The target is a bacterial LGFP repeat-containing protein, or possibly one domain of it: MSSIDDKWQTTQWIGPPVDAGGGINEGPNPDGRGRSRDFQNGTIEWSPQTGAHEVHGAIRDHYAQLGGPGSFLGYPLTDETGTPDGIGRYNHFEYGSIYWTPDTGAHEVHGAIREYWAQHGWERSKFRYPLSDEVGPSPAYRYNRFQGGILNWTPAGGVHEAVPIDDG

The starting design is a 78-residue minibinder: QNNPMTEEEFQQIVNFFKTLPPEDLVYIMGGKSGKDEELRKKAAKLLKEDKELLEKFAEALVTGDANLIKEEYEKMLQ

The two are predicted to dock like this:
Amino acid sequence: MSSIDDKWQTTQWIGPPVDAGGGINEGPNPDGRGRSRDFQNGTIEWSPQTGAHEVHGAIRDHYAQLGGPGSFLGYPLTDETGTPDGIGRYNHFEYGSIYWTPDTGAHEVHGAIREYWAQHGWERSKFRYPLSDEVGPSPAYRYNRFQGGILNWTPAGGVHEAVPIDDG
Amino acid sequence: QNNPMTEEEFQQIVNFFKTLPPEDLVYIMGGKSGKDEELRKKAAKLLKEDKELLEKFAEALVTGDANLIKEEYEKMLQ
Repeated sequence: MSSIDDKWQTTQWIGPPVDAGGGINEGPNPDGRGRSRDFQNGTIEWSPQTGAHEVHGAIRDHYAQLGGPGSFLGYPLTDETGTPDGIGRYNHFEYGSIYWTPDTGAHEVHGAIREYWAQHGWERSKFRYPLSDEVGPSPAYRYNRFQGGILNWTPAGGVHEAVPIDDG
Repeated sequence: QNNPMTEEEFQQIVNFFKTLPPEDLVYIMGGKSGKDEELRKKAAKLLKEDKELLEKFAEALVTGDANLIKEEYEKMLQ
């Protein structure tokens, strides 16, 4: 019985495995690190380093769009979890996070911007939830939009909050 | 030691800012974009029409110089 099978036994709401030919499919991921299995209502991802964790719903859809466990995010470190304020959901991954609310949709935060946001209290900070993925015109300028502001990153300046300008 | 931004990378950022809608441009530069719509539109127009001014704001963002951003914004709107 695989670690994914063990996780599935405690995650029955995720439904039965999805199968292209009516069988069960769990297979090694192309990265040579771990395994994945799709279910009716989500995916369970496993690696030796992370254990088995589920990703589902809008967060799973966004994670898949980014490339899943082979993406820059890596494997999930948590199941999908409710945020302390009761408004949103998240998964943490090896190298980033995806947060979701009904108002914002699912968006990733990673790297130095994620560390800054975390140090200030995640979604309970003045920034609240991400409104965008990390984006930018080049590797030398990245930002995430949040409900409560913008966090910018550059190699020279590090992470910095967009300066509030009082124009009234 | 630092990985300073190349001139090409800097110009990519400047050009990116020129393509943004006015609301996004002011918001990224730290503006309270919803507080005074006409002032925000004026600021965005000036930034899109004056490359030297836009480069000053881009430089301030790249270095994280909050005081420079505030000073240039206030001068622009006199």

The site spans target strands carrying Y141's neighbour Y143, positively charged R145 and nonpolar I150, along with loops carrying A140, Y141, V163 and I165. All structures and binding changes here are computed predictions, not measurements. Each variant makes swaps in the working design, the best binder so far. Swapped residues belong to the binder, and the residues they touch belong to the target.

Take N to Y at position 3, D to N at 24 and Y to P at 27. Loop residue N3 has no lasting contact, while in helix 2, D24 forms a salt bridge with R145 and Y27 rests on R145 and I150. If these were the only differences, would predicted binding remain the same?

Result: No, it would decrease, and no reliable pose emerges. Removing the charge and putting proline in a helix are both plausible causes.

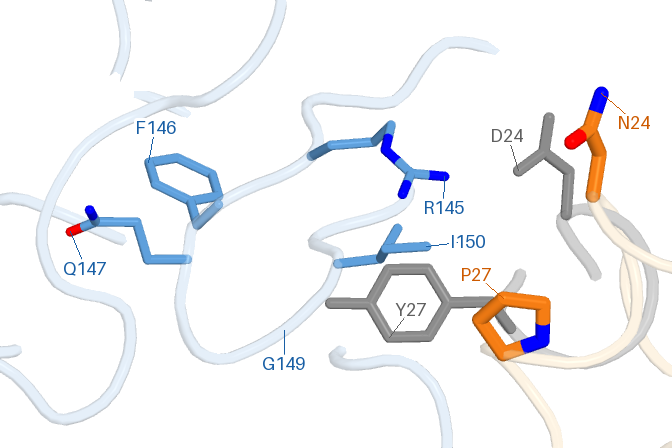
Y to P at 27 and D to N at 24 are overlaid on the earlier pose near target R145 and I150, with old side chains gray, new ones orange and target residues blue. Throughout, dashed lines are the polar contacts of just the one model drawn; only those that persist from model to model count as bonds in the text.

I28, in helix 2, lies against Y143 and I150, and loop residue G31 grazes V163. Would I to F at position 28 with G to P at 31 be a gain or a loss?

Result: A predicted gain, and this becomes the working design. In a shifted pose, F28 keeps both contacts, reaches Y141 and forms a backbone hydrogen bond with V163. P31 brushes G148, and binder M29 meets I165. The larger ring probably fills this nonpolar patch better, though proline may contribute.

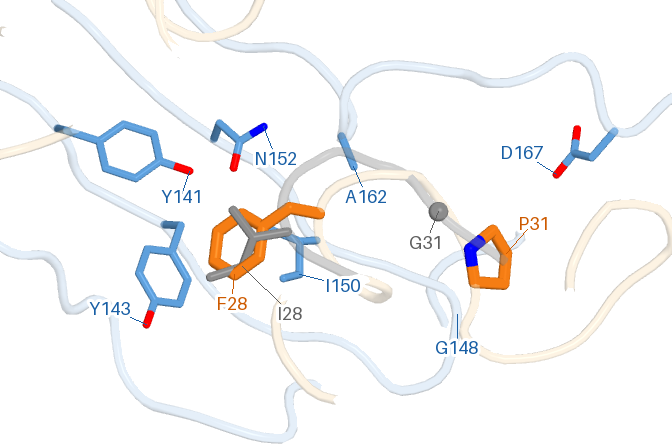
I to F at 28 and G to P at 31, with target Y141, Y143, G148 and I150.

F28 now occupies that patch, and F57 in helix 4 touches V163. Up, down or flat: how does F to Y at both positions affect predicted binding?

Result: Down, with no dependable pose. One or both added hydroxyls may be costly to bury.

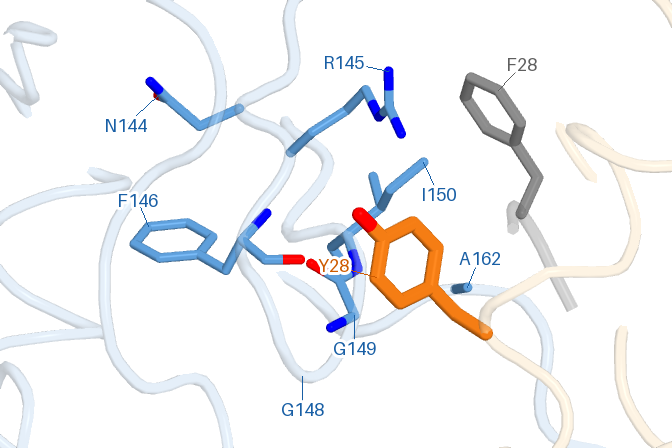
F to Y at 28, overlaid on the earlier pose near target R145, F146 and I150.

N2, in a loop, touches P155 and hydrogen-bonds to its backbone. I13, in helix 1, shares Y141 with binder F28. Which way does predicted affinity move with N to P at position 2, I to E at 13 and F to I at 28?

Result: Sharply downward, and the binder's placement is uncertain. A lost hydrogen bond, a charge at a nonpolar contact and a missing ring could each matter.

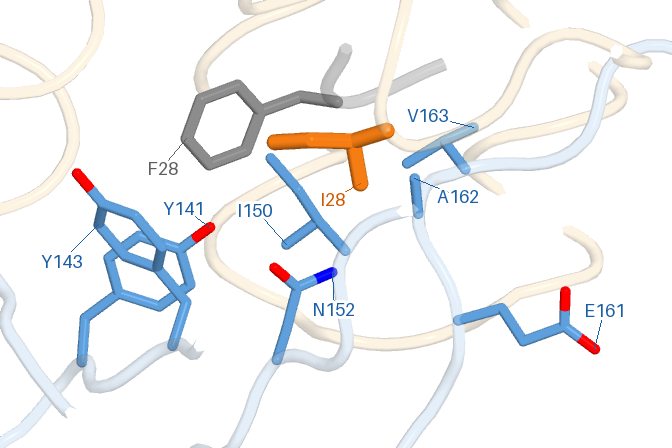
F to I at 28, overlaid on the earlier pose near target Y141, Y143 and I150.

Loop residue D36 contacts I165 and D167, hydrogen-bonding to the latter's backbone, while T63 in helix 4 skims G157. What do D to E at position 36 and T to I at 63 do to the modelled complex?

Result: They weaken it greatly, leaving no trustworthy pose. The longer acid might misplace the hydrogen bond, but neither swap is isolated.

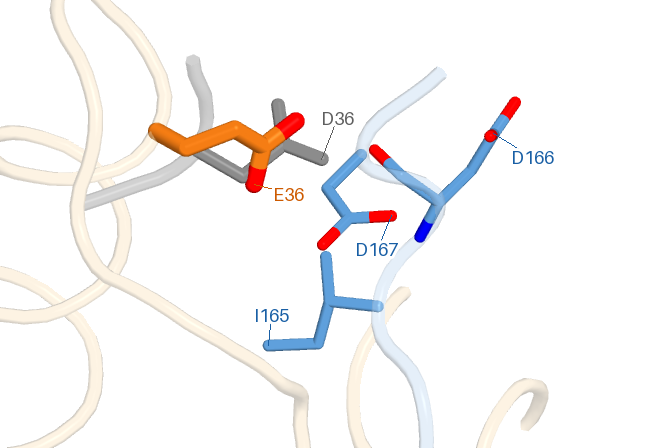
D to E at 36, overlaid on the earlier pose near target I165, D166 and D167.

I13 leans on Y141. If I to V at position 13 were the only difference, would predicted binding stay the same?

Result: No, it would increase, and the swap is kept. V13, one carbon smaller and still nonpolar, also meets Y141, so the contacts do not explain the gain.

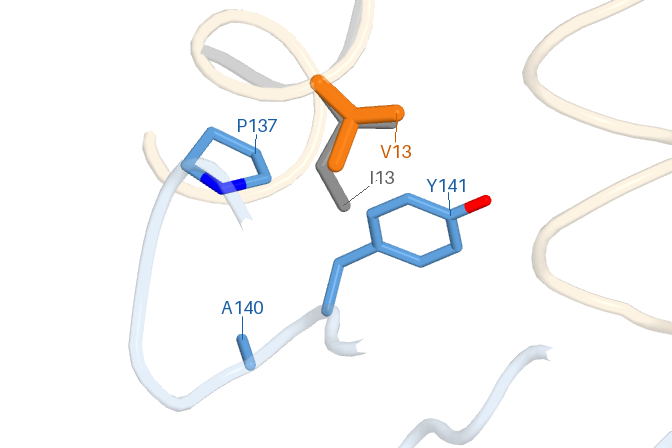
I to V at 13, with target P137, A140 and Y141.

Loop residue K32 grazes Q147, T63 now has no stable partner, and I69 in helix 5 brushes V163. Would K to R at position 32, T to S at 63 and I to A at 69 be a gain or a loss?

Result: A predicted gain, and all three join the working design. R32 sits near the like-charged R145, S63 stays free, and A69 skims A162 and V163. The pose shifts: binder D24 gains a salt bridge with R145, P31 settles on G148 and V62 on Y141, while binder L39 leaves I165 and L61 leaves N152 and V163. The benefit probably comes from this repositioning.

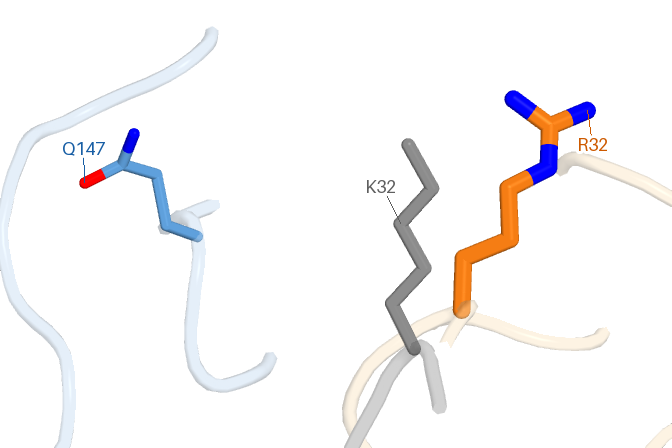
K to R at 32, with target Q147.

In this pose, D36 has no lasting contact. Up, down or flat: how does D to Y at position 36 affect predicted binding?

Result: Down. Y36 only brushes target residues 165 to 167. Contacts appear elsewhere, including a salt bridge from binder R40 to D167, which leaves the loss unexplained.

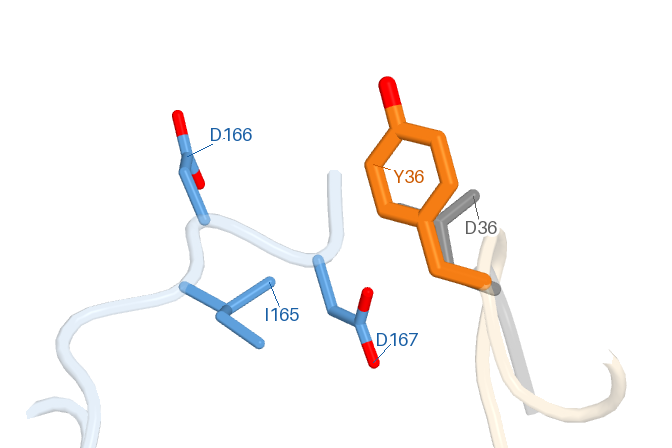
D to Y at 36, with target I165, D166 and D167.

Y27 covers L131, R145 and I150, D36 is free, and A66 in helix 5 sits against H160 and P164. Which way does predicted affinity move with Y to E at position 27, D to Y at 36 and A to T at 66?

Result: Far downward. E27 pairs with R145, but Y36 and T66 find no steady partners. As the pose shifts, binder D24 loses its salt bridge and F28 loses Y141 and its backbone bond. The new charge pair apparently cannot repay those losses.

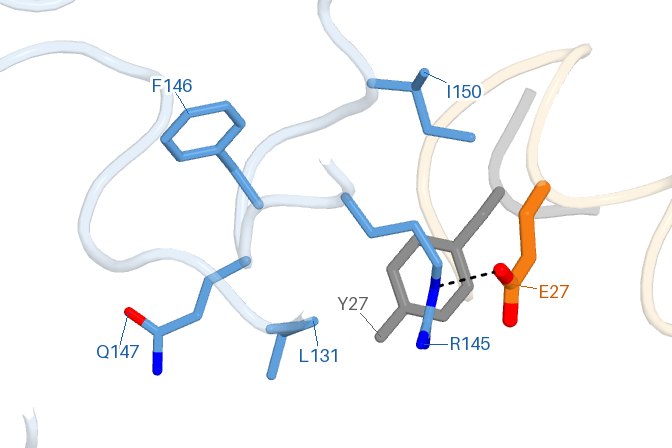
Y to E at 27, with target L131, R145 and I150.

In helix 2, P22 is unengaged, D24 pairs with R145, and F28 fills its patch. What do P to L at position 22, D to E at 24 and F to M at 28 do to the modelled complex?

Result: They weaken it greatly. L22 stays free and E24 keeps the bridge, but M28 holds only Y143 and I150, and binder Y27 loses R145 and I150. A flexible chain may be a poor substitute for the flat ring.

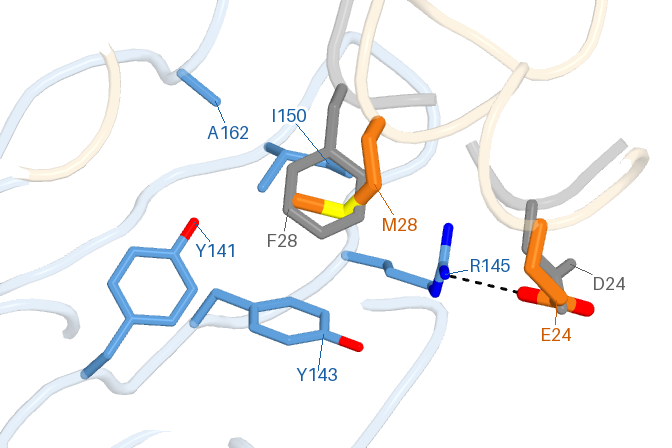
F to M at 28 and D to E at 24, with target Y141, Y143, R145 and I150.

Loop residue M5 touches A140, F16 in helix 1 lies on P137 and Y143, and loop residue G30 skims G149 and I165. With M to T at position 5, F to I at 16 and G to Y at 30, would predicted binding remain the same?

Result: No, it would fall steeply, with no reliable pose. Reduced nonpolar packing or crowding where glycine sat could be responsible.

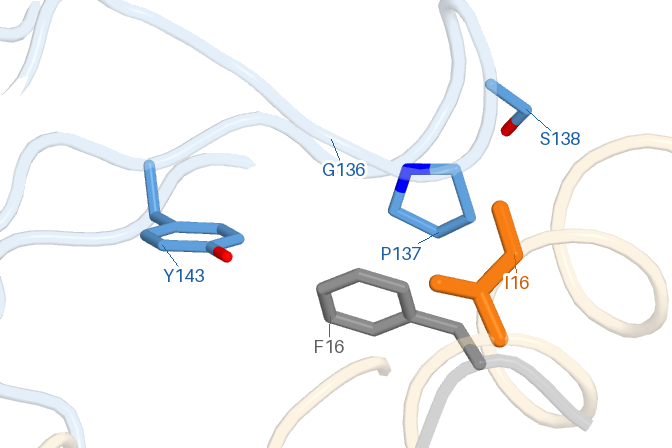
F to I at 16, overlaid on the earlier pose near target P137 and Y143.

F28 holds its patch, L61 in helix 4 touches A162 and bonds through its backbone to H160, and A69 grazes A162 and V163. Would F to L at position 28, L to R at 61 and A to T at 69 be a gain or a loss?

Result: A large predicted loss, and the pose is uncertain. Losing the ring and adding polar groups beside nonpolar target residues may both hurt.

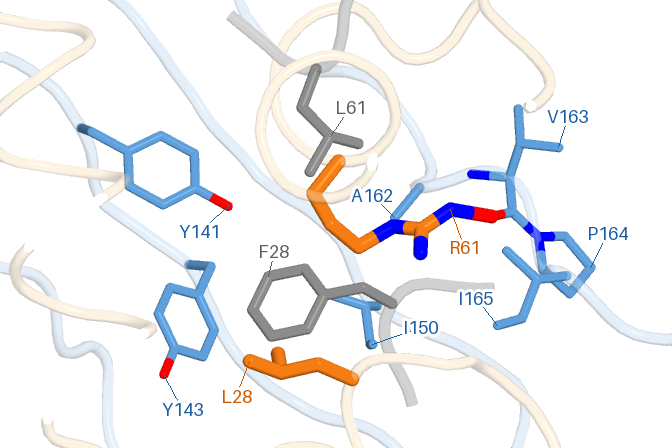
F to L at 28 and L to R at 61, with target Y143, I150, A162 and V163.

D36 has no partner, while A66 nestles against H160 and P164. Up, down or flat: how does D to Y at position 36 with A to T at 66 affect predicted binding?

Result: Far down. Y36 reaches I165, but T66 merely grazes E161, V163 and P164, and binder Y73 loses V163. Since Y36 alone costs less, threonine probably adds harm, perhaps because its branch fits poorly.

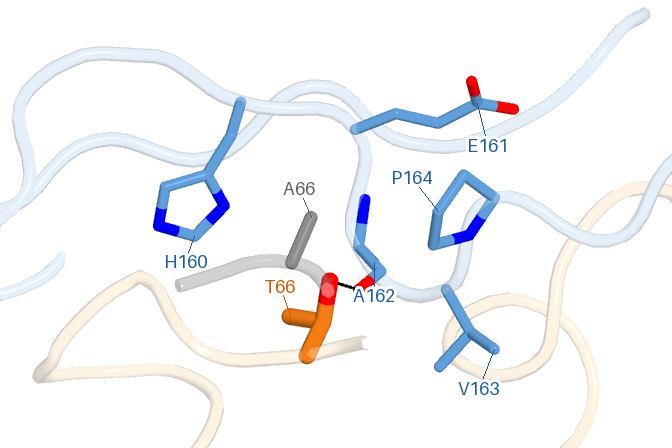
A to T at 66, with target H160, E161 and P164.

F28 spans Y141, Y143 and I150, D36 is free, and loop residue G64 skims G157 and H160. Which way does predicted affinity move with F to I at position 28, D to Y at 36 and G to Q at 64?

Result: Steeply downward. In a shifted pose, Q64 hydrogen-bonds to N152, T154, H160 and the backbone of G158, while Y36 stays free. However, I28 retains only I150, and binder E9, Y27 and P31 lose packing. New hydrogen bonds seemingly do not offset the lost fit.

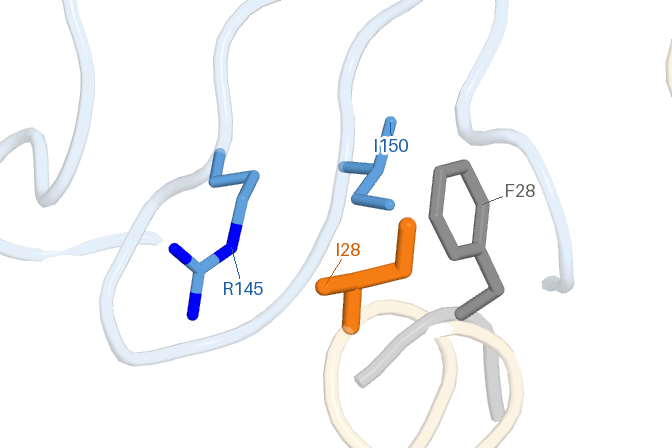
F to I at 28 near target R145 and I150, with the old binder overlaid on the new pose.

Y27 rests on L131, R145 and I150, and A66 on H160 and P164. What do Y to E at position 27 and A to T at 66 do to the modelled complex?

Result: They weaken it. E27 touches I150 and pairs with R145, binder D24 loses its bridge, and T66 keeps only P164. The variant appears to trade one salt bridge for another while giving up the ring's packing.

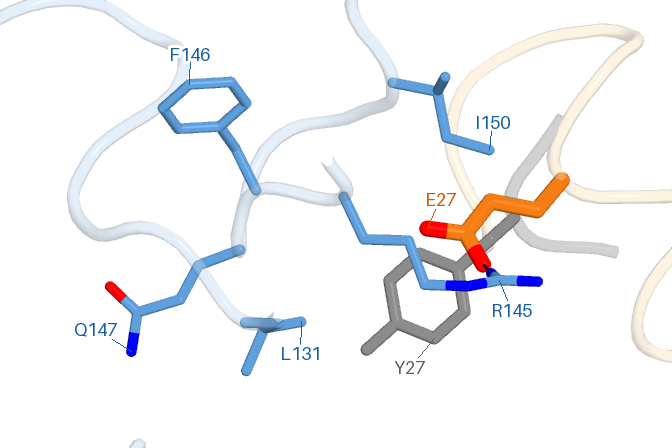
Y to E at 27, with target L131, R145 and I150.

E8, in helix 1, has no stable contact. If E to K at position 8 were the only difference, would predicted binding stay the same?

Result: No, it would drop sharply. K8 also lacks a partner, yet binder F28 loses its backbone bond with V163. The charge reversal may act indirectly, though the contacts do not show how.

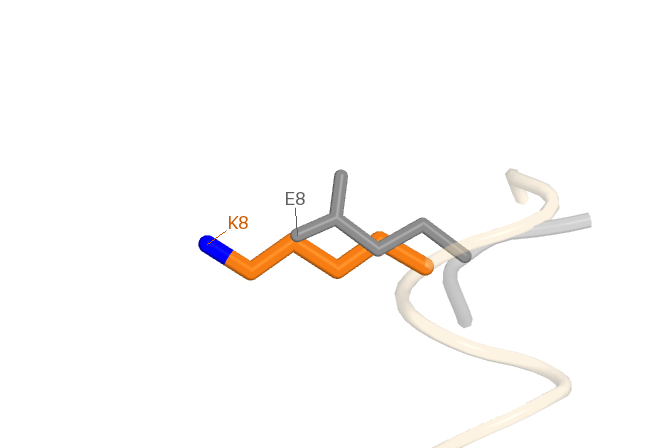
E to K at 8, with no target residue close enough to draw.

In helix 1, E9 touches A140 and Q12 brushes P137 and S138, while F28 sits in its patch. Would E to I at position 9, Q to Y at 12 and F to E at 28 be a gain or a loss?

Result: A large predicted loss, without a dependable pose. Burying an acid in the nonpolar patch is a likely cost, though the other swaps may contribute.

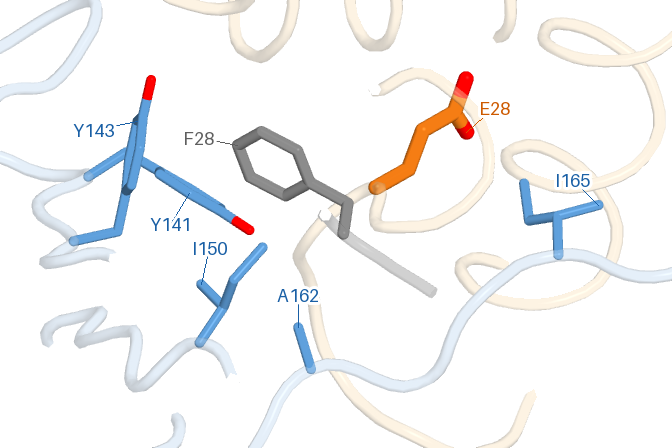
F to E at 28, with target Y141, Y143 and I150.

E9 and F28 have those same contacts, and loop residue D65 grazes H160. Up, down or flat: how do E to R at position 9, F to I at 28 and D to R at 65 affect predicted binding?

Result: Far down, and the binder cannot be placed reliably. The missing ring and the two charge reversals are all possible causes.

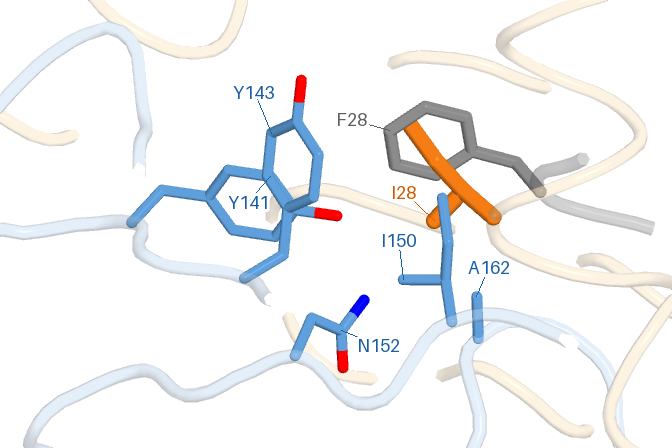
F to I at 28, overlaid on the earlier pose near target Y141, Y143 and I150.

The best design overall carries I to V at 13, I to F at 28, G to P at 31, K to R at 32, T to S at 63 and I to A at 69. It is predicted to bind far better than the start, with a confidently modelled interface.

Its sequence is: QNNPMTEEEFQQVVNFFKTLPPEDLVYFMGPRSGKDEELRKKAAKLLKEDKELLEKFAEALVSGDANLAKEEYEKMLQ

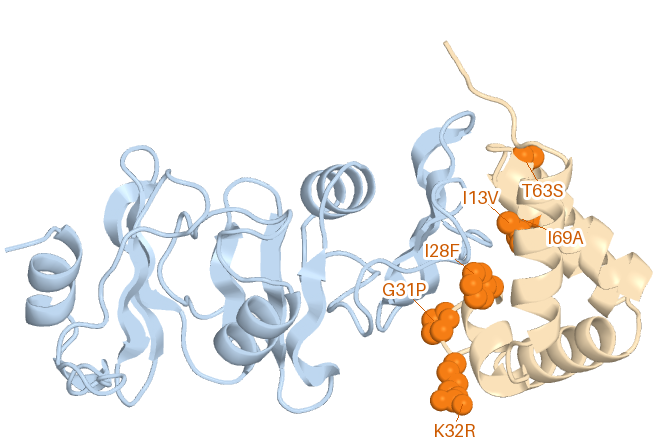
The whole final complex, with the target pale blue, the binder pale orange and side chains that differ from the start as orange spheres.

The predictions favor an aromatic centre: binder F28 against target Y141, Y143 and I150, with its backbone bonded to V163, and binder Y27 across target L131, R145 and I150. An acid at binder position 24 pairs with target R145. Around these, the favored binder side chains are nonpolar: M5 on A140, V13 and F17 on Y141, F16 on P137 and Y143, F57 on V163, L61 on A162, V62 on Y141 and T154, and a small A66 against H160 and P164. Binder Y73 also covers target V163, and binder K70 pairs with target D166.

The predictions disfavor K at binder position 8 and Y at 36, each tested alone. Every variant replacing F28, Y27 or A66 also fares worse, though always with other swaps present. Above all, they argue against adding a salt bridge or hydrogen bonds at the expense of the central packing.